Engineer: The target is a glutathione transferase from Panagrolaimus: MENAQIDSIFDIYKDAFKEAAGIYMWVKSPYYNQVPVFYHEIVEKQYGKLEDMKPKYDEAIEFYWPLIQKRLDKSGTGFFVSKLSWADFFLADKIETAMNLDENFEKKFPKMIEYKNRIHSEPKIQEYLKNRKESFY

The starting nanobody, numbered sequentially, is: QVQLQESGGGLVQAGGSLRLSCAASGNSFSLRFMGWYRQAPGKEREFVAAISNKGVTGYADSVKGRFTISRDNAKNTVYLQMNSLKPEDTAVYYCASLLGRYWGQGTQVTVSS

Predicted starting complex, target first:
Amino acid sequence: MENAQIDSIFDIYKDAFKEAAGIYMWVKSPYYNQVPVFYHEIVEKQYGKLEDMKPKYDEAIEFYWPLIQKRLDKSGTGFFVSKLSWADFFLADKIETAMNLDENFEKKFPKMIEYKNRIHSEPKIQEYLKNRKESFY
Amino acid sequence: QVQLQESGGGLVQAGGSLRLSCAASGNSFSLRFMGWYRQAPGKEREFVAAISNKGVTGYADSVKGRFTISRDNAKNTVYLQMNSLKPEDTAVYYCASLLGRYWGQGTQVTVSS
Repeated sequence: MENAQIDSIFDIYKDAFKEAAGIYMWVKSPYYNQVPVFYHEIVEKQYGKLEDMKPKYDEAIEFYWPLIQKRLDKSGTGFFVSKLSWADFFLADKIETAMNLDENFEKKFPKMIEYKNRIHSEPKIQEYLKNRKESFY
Repeated sequence: QVQLQESGGGLVQAGGSLRLSCAASGNSFSLRFMGWYRQAPGKEREFVAAISNKGVTGYADSVKGRFTISRDNAKNTVYLQMNSLKPEDTAVYYCASLLGRYWGQGTQVTVSS
């Protein structure tokens, strides 16, 4: 069922980016600069410095995005499943994050950039978000 | 979708002890770094203690040696053991998750001299 395929990309993403890889993304975000400095010490004690986290982030990128690209190609629809779904907006958002954190992401995954741009151009994004609230679960 | 509920506050004599609890719900990332903040009347909210999901802790200088933060990951509950309480510890104590992005309603701690 398409809902199981959609749920799997959320679960696979969380698994791939759960430890140091996930923390790397957060530490690089503007939000991290807004937390008390003491939390930076706890994060560094638990996960190391950015140079220790980045290889784990790179591993997660090289695992996740080839998987998504393969599944997108197999769908053959230009969407992750048979039609526009929350999966497409989730993925487009995460592609944007990856582009912001890795200057080489577009070169590695040009089809992901094309997909993101198409989804961000969807004229029904507001209608989908409204319907997602009512049917997502 | 983080929910935090503090309990355990109250009135205590100086030199006494209290144990605060915070029942938490949310995804594993949002609950990875939990902590306590406090706000006394007319003062800014200040950091008290924090703990990671792996037990890495940290404390504000004003509470080191007197307060102990701990957590029970199976129950998603964070505790603050407060010993040797002083009148300057009087405040509303807030449980926080994701490094202070989410807050509970707070619990009043009053330390009488």

Analyst: All structures and binding changes here come from prediction, not measurement.

Engineer: What does A50P do in the nanobody's CDR2?

Analyst: The variant is predicted to bind more tightly. The starting nanobody has no reliable placement, whereas Pro50 rests against the target's Phe38, Tyr39 and Ile42. Its compact, nonpolar ring plausibly suits that hydrophobic patch. This becomes the parent sequence.

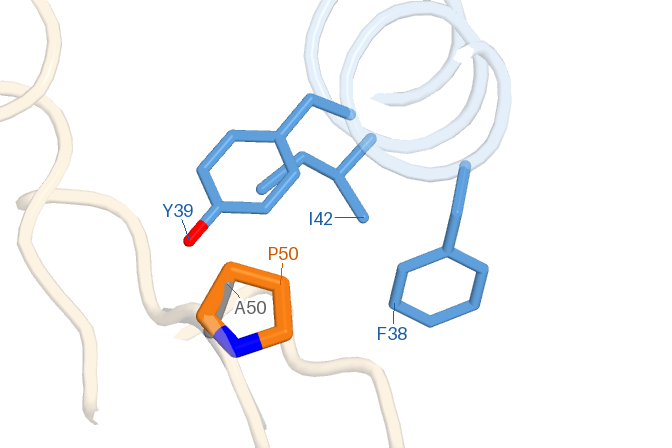
A50P beside target Phe38, Tyr39 and Ile42, with the old side chain gray, the new one orange and target residues blue. Dashes in these pictures mark polar contacts in a single prediction; the description keeps to bonds found in a majority of the models.

Engineer: How about R32I in CDR1?

Analyst: Tighter binding is predicted, so it is carried forward. Arg32 hydrogen-bonds to the target's Lys18 backbone and Tyr47. Ile32 gives up those bonds but still lies against Tyr47. Elsewhere, binder Leu99 gains contact with target Val43, and binder Arg101 with target Trp26, so better packing may outweigh the lost bonds.

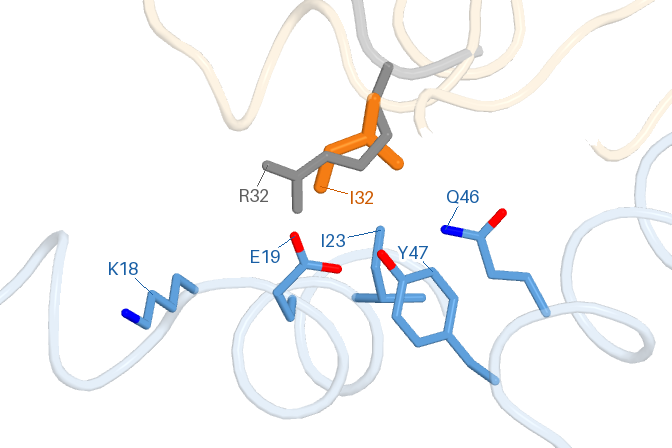
R32I with target Lys18, Glu19, Ile23, Gln46 and Tyr47.

Engineer: What happens with L98V in CDR3?

Analyst: It is predicted to bind far more weakly. Leu98 leans on the target's Trp26, and with valine the complex has no dependable pose. The shorter side chain may not support the interface in this particular parent sequence, which keeps leucine.

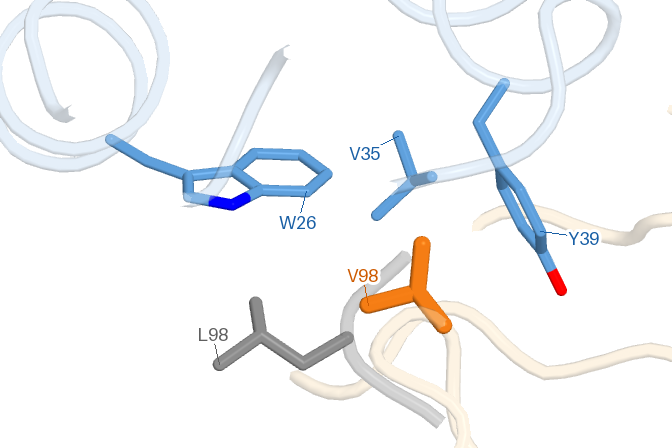
L98V with target Trp26, Val35 and Tyr39.

Engineer: And L98F together with R101I, both in CDR3?

Analyst: This pair is predicted to bind more weakly and is dropped. Phe98 still meets the target's Trp26. However, Arg101 lies against target Trp26 and Tyr31, while Ile101 only grazes Trp26, and binder Leu99 loses target Val43. Losing arginine's long reach may matter, but neither substitution can be blamed alone.

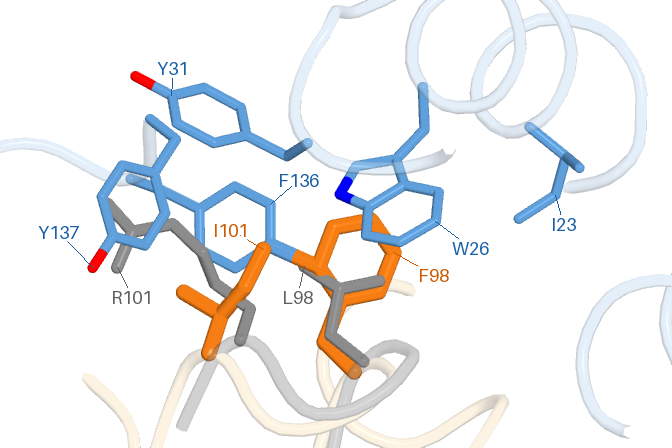
L98F and R101I with target Ile23, Trp26, Tyr31, Phe136 and Tyr137.

Engineer: What about T57M in CDR2 with L99I in CDR3?

Analyst: The variant is predicted to bind more tightly and becomes the parent sequence. Position 57 only brushes the target's Ile42, before and after. Leu99 touches target Trp26, Tyr32, Val35, Tyr39 and Val43, while Ile99 keeps just Trp26. Binder Arg101 leaves Trp26, but binder Phe33 gains it, and binder Leu98 reaches target Tyr39. The packing is redistributed, though the contacts don't clearly explain the gain or assign it to either substitution.

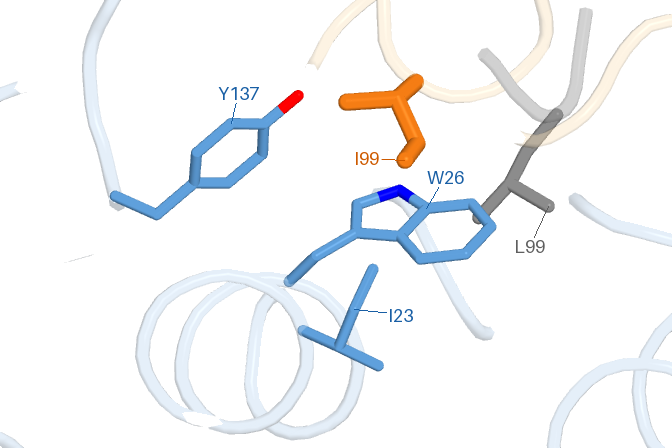
L99I with target Ile23, Trp26 and Tyr137, the old binder overlaid on the new pose.

Engineer: How does N27V in CDR1 fare?

Analyst: Predicted binding is much weaker, with no trustworthy pose, so Asn27 stays. It scarcely touches the target's Lys14, which doesn't explain such a loss. Asparagine may help shape the loop in a way valine cannot.

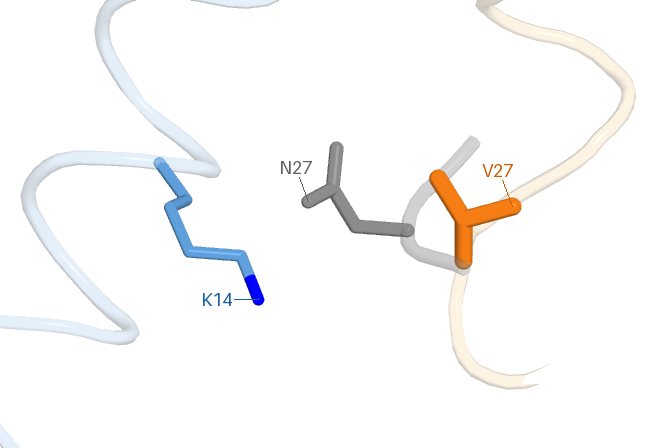
N27V near target Lys14, with the variant overlaid on the parent's pose.

Engineer: Back in CDR3, what does I99T do?

Analyst: It is predicted to bind far more weakly and is set aside. Ile99 sits against the target's Trp26, but the threonine variant finds no reliable placement. Threonine keeps the branched shape while being smaller and more polar, probably a poorer match for the indole ring.

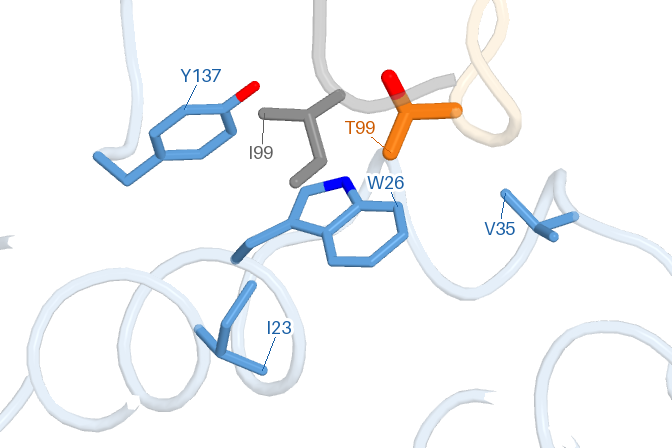
I99T with target Ile23, Trp26, Val35 and Tyr137, overlaid on the parent's pose.

Engineer: And I99D?

Analyst: Much weaker binding is predicted here too, again without a dependable pose. Aspartate would replace a hydrocarbon contact on the target's Trp26 with a charge that is costly to shield from water. Ile99 remains.

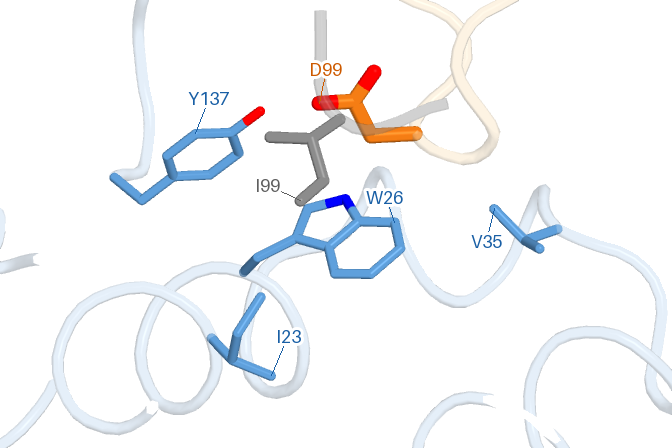
I99D with target Ile23, Trp26, Val35 and Tyr137, overlaid on the parent's pose.

Engineer: What if F33L in CDR1 is combined with L98V?

Analyst: Together they are predicted to bind more tightly, and both are kept. Phe33 contacts the target's Trp26, Ile42, Val43 and Tyr47, whereas Leu33 contacts Trp26 and Tyr39. Val98 retains leucine's contacts with target Trp26, Val35 and Tyr39, and the backbone of binder Met34 gains a hydrogen bond to Tyr39. The smaller side chains may let the surfaces settle together. L98V's earlier result evidently depends on context, but positions 33, 57 and 99 all differ now, so Leu33 can't take sole credit.

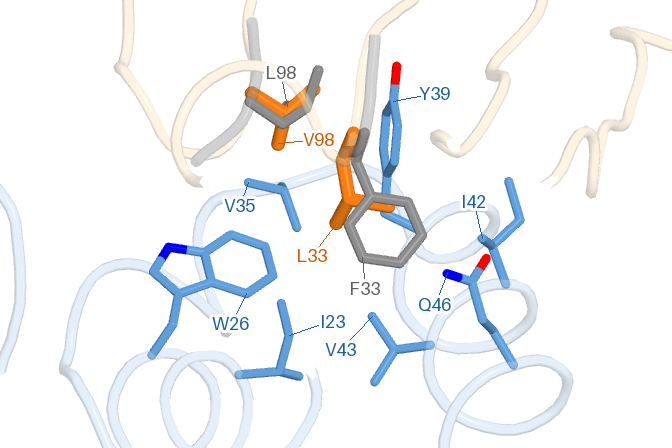
F33L and L98V with target Ile23, Trp26, Val35, Tyr39, Ile42, Val43 and Gln46.

Engineer: What follows from L33K?

Analyst: The variant is predicted to bind far more weakly, and its placement becomes uncertain. Leu33 nestles against the target's Trp26 and Tyr39, where lysine would probably bury a charge among nonpolar groups. The parent sequence keeps leucine.

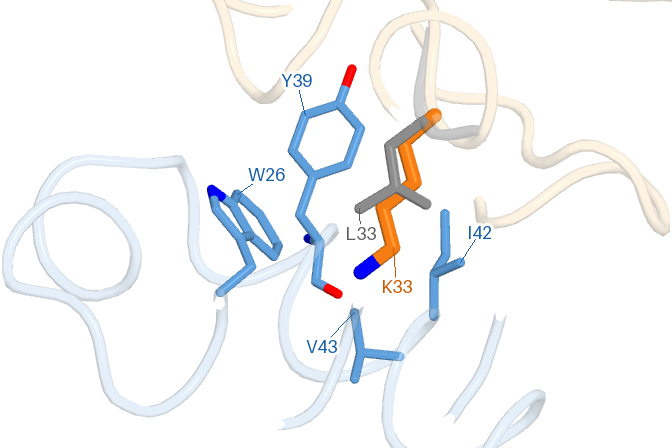
L33K with target Trp26, Tyr39, Ile42 and Val43, overlaid on the parent's pose.

Engineer: How does I99S compare?

Analyst: Predicted binding falls sharply, and no convincing pose remains. Serine offers little of the nonpolar surface that Ile99 presents to the target's Trp26. Taken with threonine and aspartate, this suggests the position needs hydrophobic bulk, so Ile99 stays.

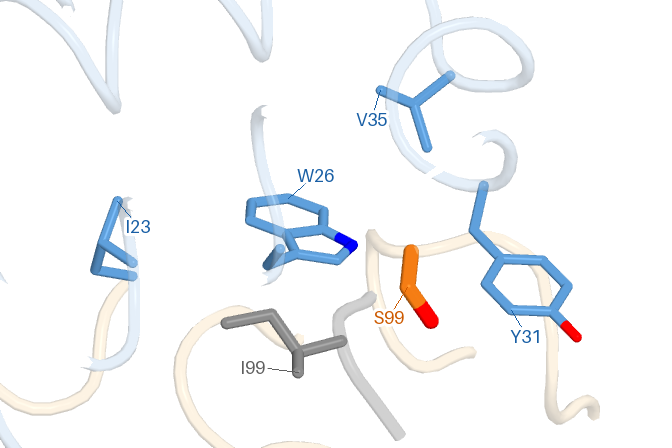
I99S with target Ile23, Trp26, Tyr31 and Val35.

Engineer: What about F29Y in CDR1 with Y59F in CDR2?

Analyst: The pair is predicted to bind more weakly and isn't kept. Phe29 lies on the target's Gly22 and Ile23. Tyr29 stays on Gly22 and hydrogen-bonds to its backbone, but loses Ile23. Position 59 skims target Phe38 either way. The new bond may not repay the lost packing, although the two substitutions aren't separated.

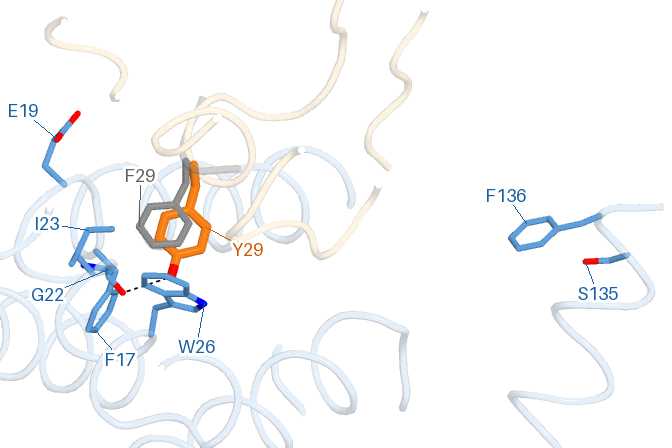
F29Y with target Phe17, Glu19, Gly22, Ile23, Trp26, Ser135 and Phe136.

Engineer: Returning to position 50, what does P50Q do?

Analyst: It is predicted to bind much more weakly, with no reliable pose, and is discarded. Pro50 fits against the target's Phe38, Tyr39 and Ile42, and glutamine is probably too long and polar for that space.

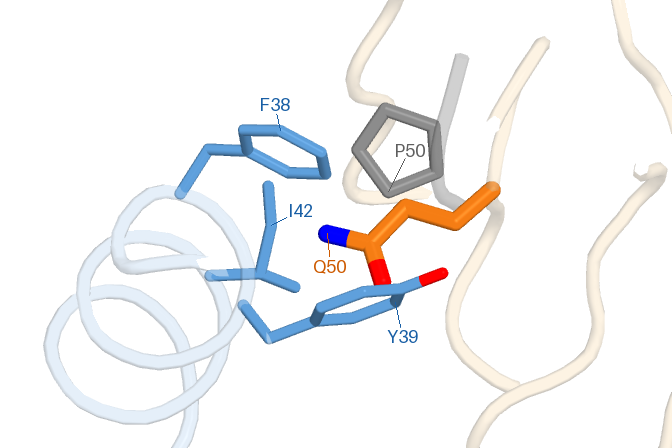
P50Q with target Phe38, Tyr39 and Ile42.

Engineer: And P50A with G58A, also in CDR2?

Analyst: This variant is predicted to bind more tightly and becomes the parent sequence. Ala50 keeps only the target's Tyr39. Ala58 takes over Phe38 and Ile42, where Gly58 has no lasting contact. Binder Met34 loses its backbone bond to Tyr39, but framework Tyr37 of the binder now rests against that residue and hydrogen-bonds to it. The two alanines seem to share proline's job, so the gain belongs to the pair.

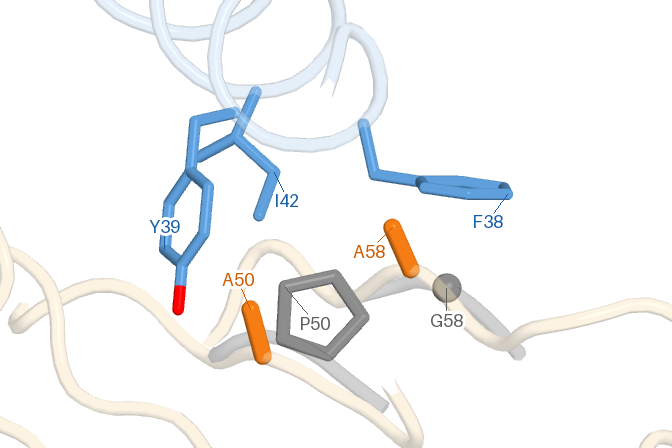
P50A and G58A with target Phe38, Tyr39 and Ile42.

Engineer: What do Y59V in CDR2 and Y102W in CDR3 do together?

Analyst: Predicted binding is about the same, so the parent sequence stands. Tyr59 and Val59 both just graze the target's Phe38, and neither residue at 102 makes a steady contact. Both positions seem too peripheral for size to matter much.

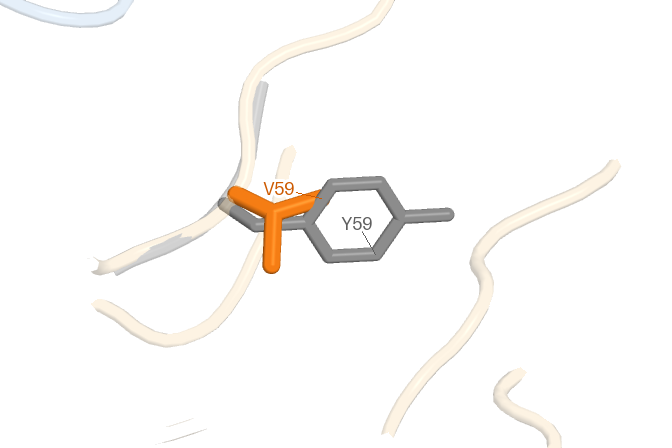
Y59V, with no target residue close enough to draw.

Engineer: And G100E in CDR3?

Analyst: It is predicted to bind about as tightly as before and isn't adopted. Neither Gly100 nor Glu100 holds a contact with the target. The charge can probably stay in water, unlike one at neighboring position 99.

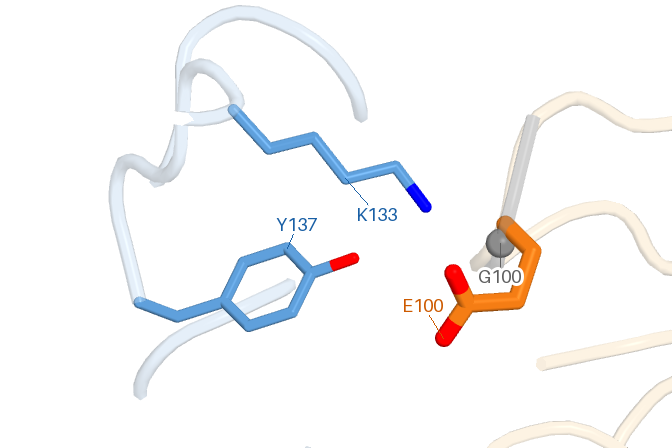
G100E with target Lys133 and Tyr137.

Engineer: Which design comes out best overall?

Analyst: The one carrying R32I, F33L, T57M, G58A, L98V and L99I, with position 50 back at alanine. It has a confidently modelled interface and is predicted to bind far more tightly than the start: QVQLQESGGGLVQAGGSLRLSCAASGNSFSLILMGWYRQAPGKEREFVAAISNKGVMAYADSVKGRFTISRDNAKNTVYLQMNSLKPEDTAVYYCASVIGRYWGQGTQVTVSS

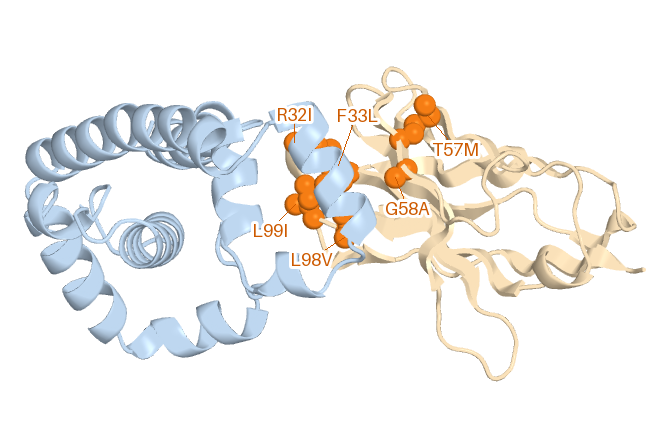
The whole final complex, with the target pale blue, the binder pale orange and side chains that differ from the start as orange spheres.

Engineer: So what does this target want from a binder?

Analyst: The predictions favor a hydrophobic core around the target's Trp26 and Tyr39. Moderate-sized aliphatic side chains suit it: binder Leu33 and Val98 touch both, and Ile99 covers Trp26. Small nonpolar residues at binder positions 50 and 58 fit the target's Phe38, Tyr39 and Ile42 patch, alongside framework Tyr37 and Phe47. Binder Phe29 and Ile32 cover target Ile23.

Polar groups add specific bonds: binder Tyr37 to target Tyr39, Ser52 and Asn53 to target Gln46, Asn53 to target Glu19, and Arg101 to target Tyr31. The predictions disfavor polar or charged replacements at binder positions 33, 50 and 99, and valine in place of Asn27, while the changes at 59, 100 and 102 appear to offer little. They also favor choosing core residues together, since the same valine at 98 fares very differently as the rest of the binder changes.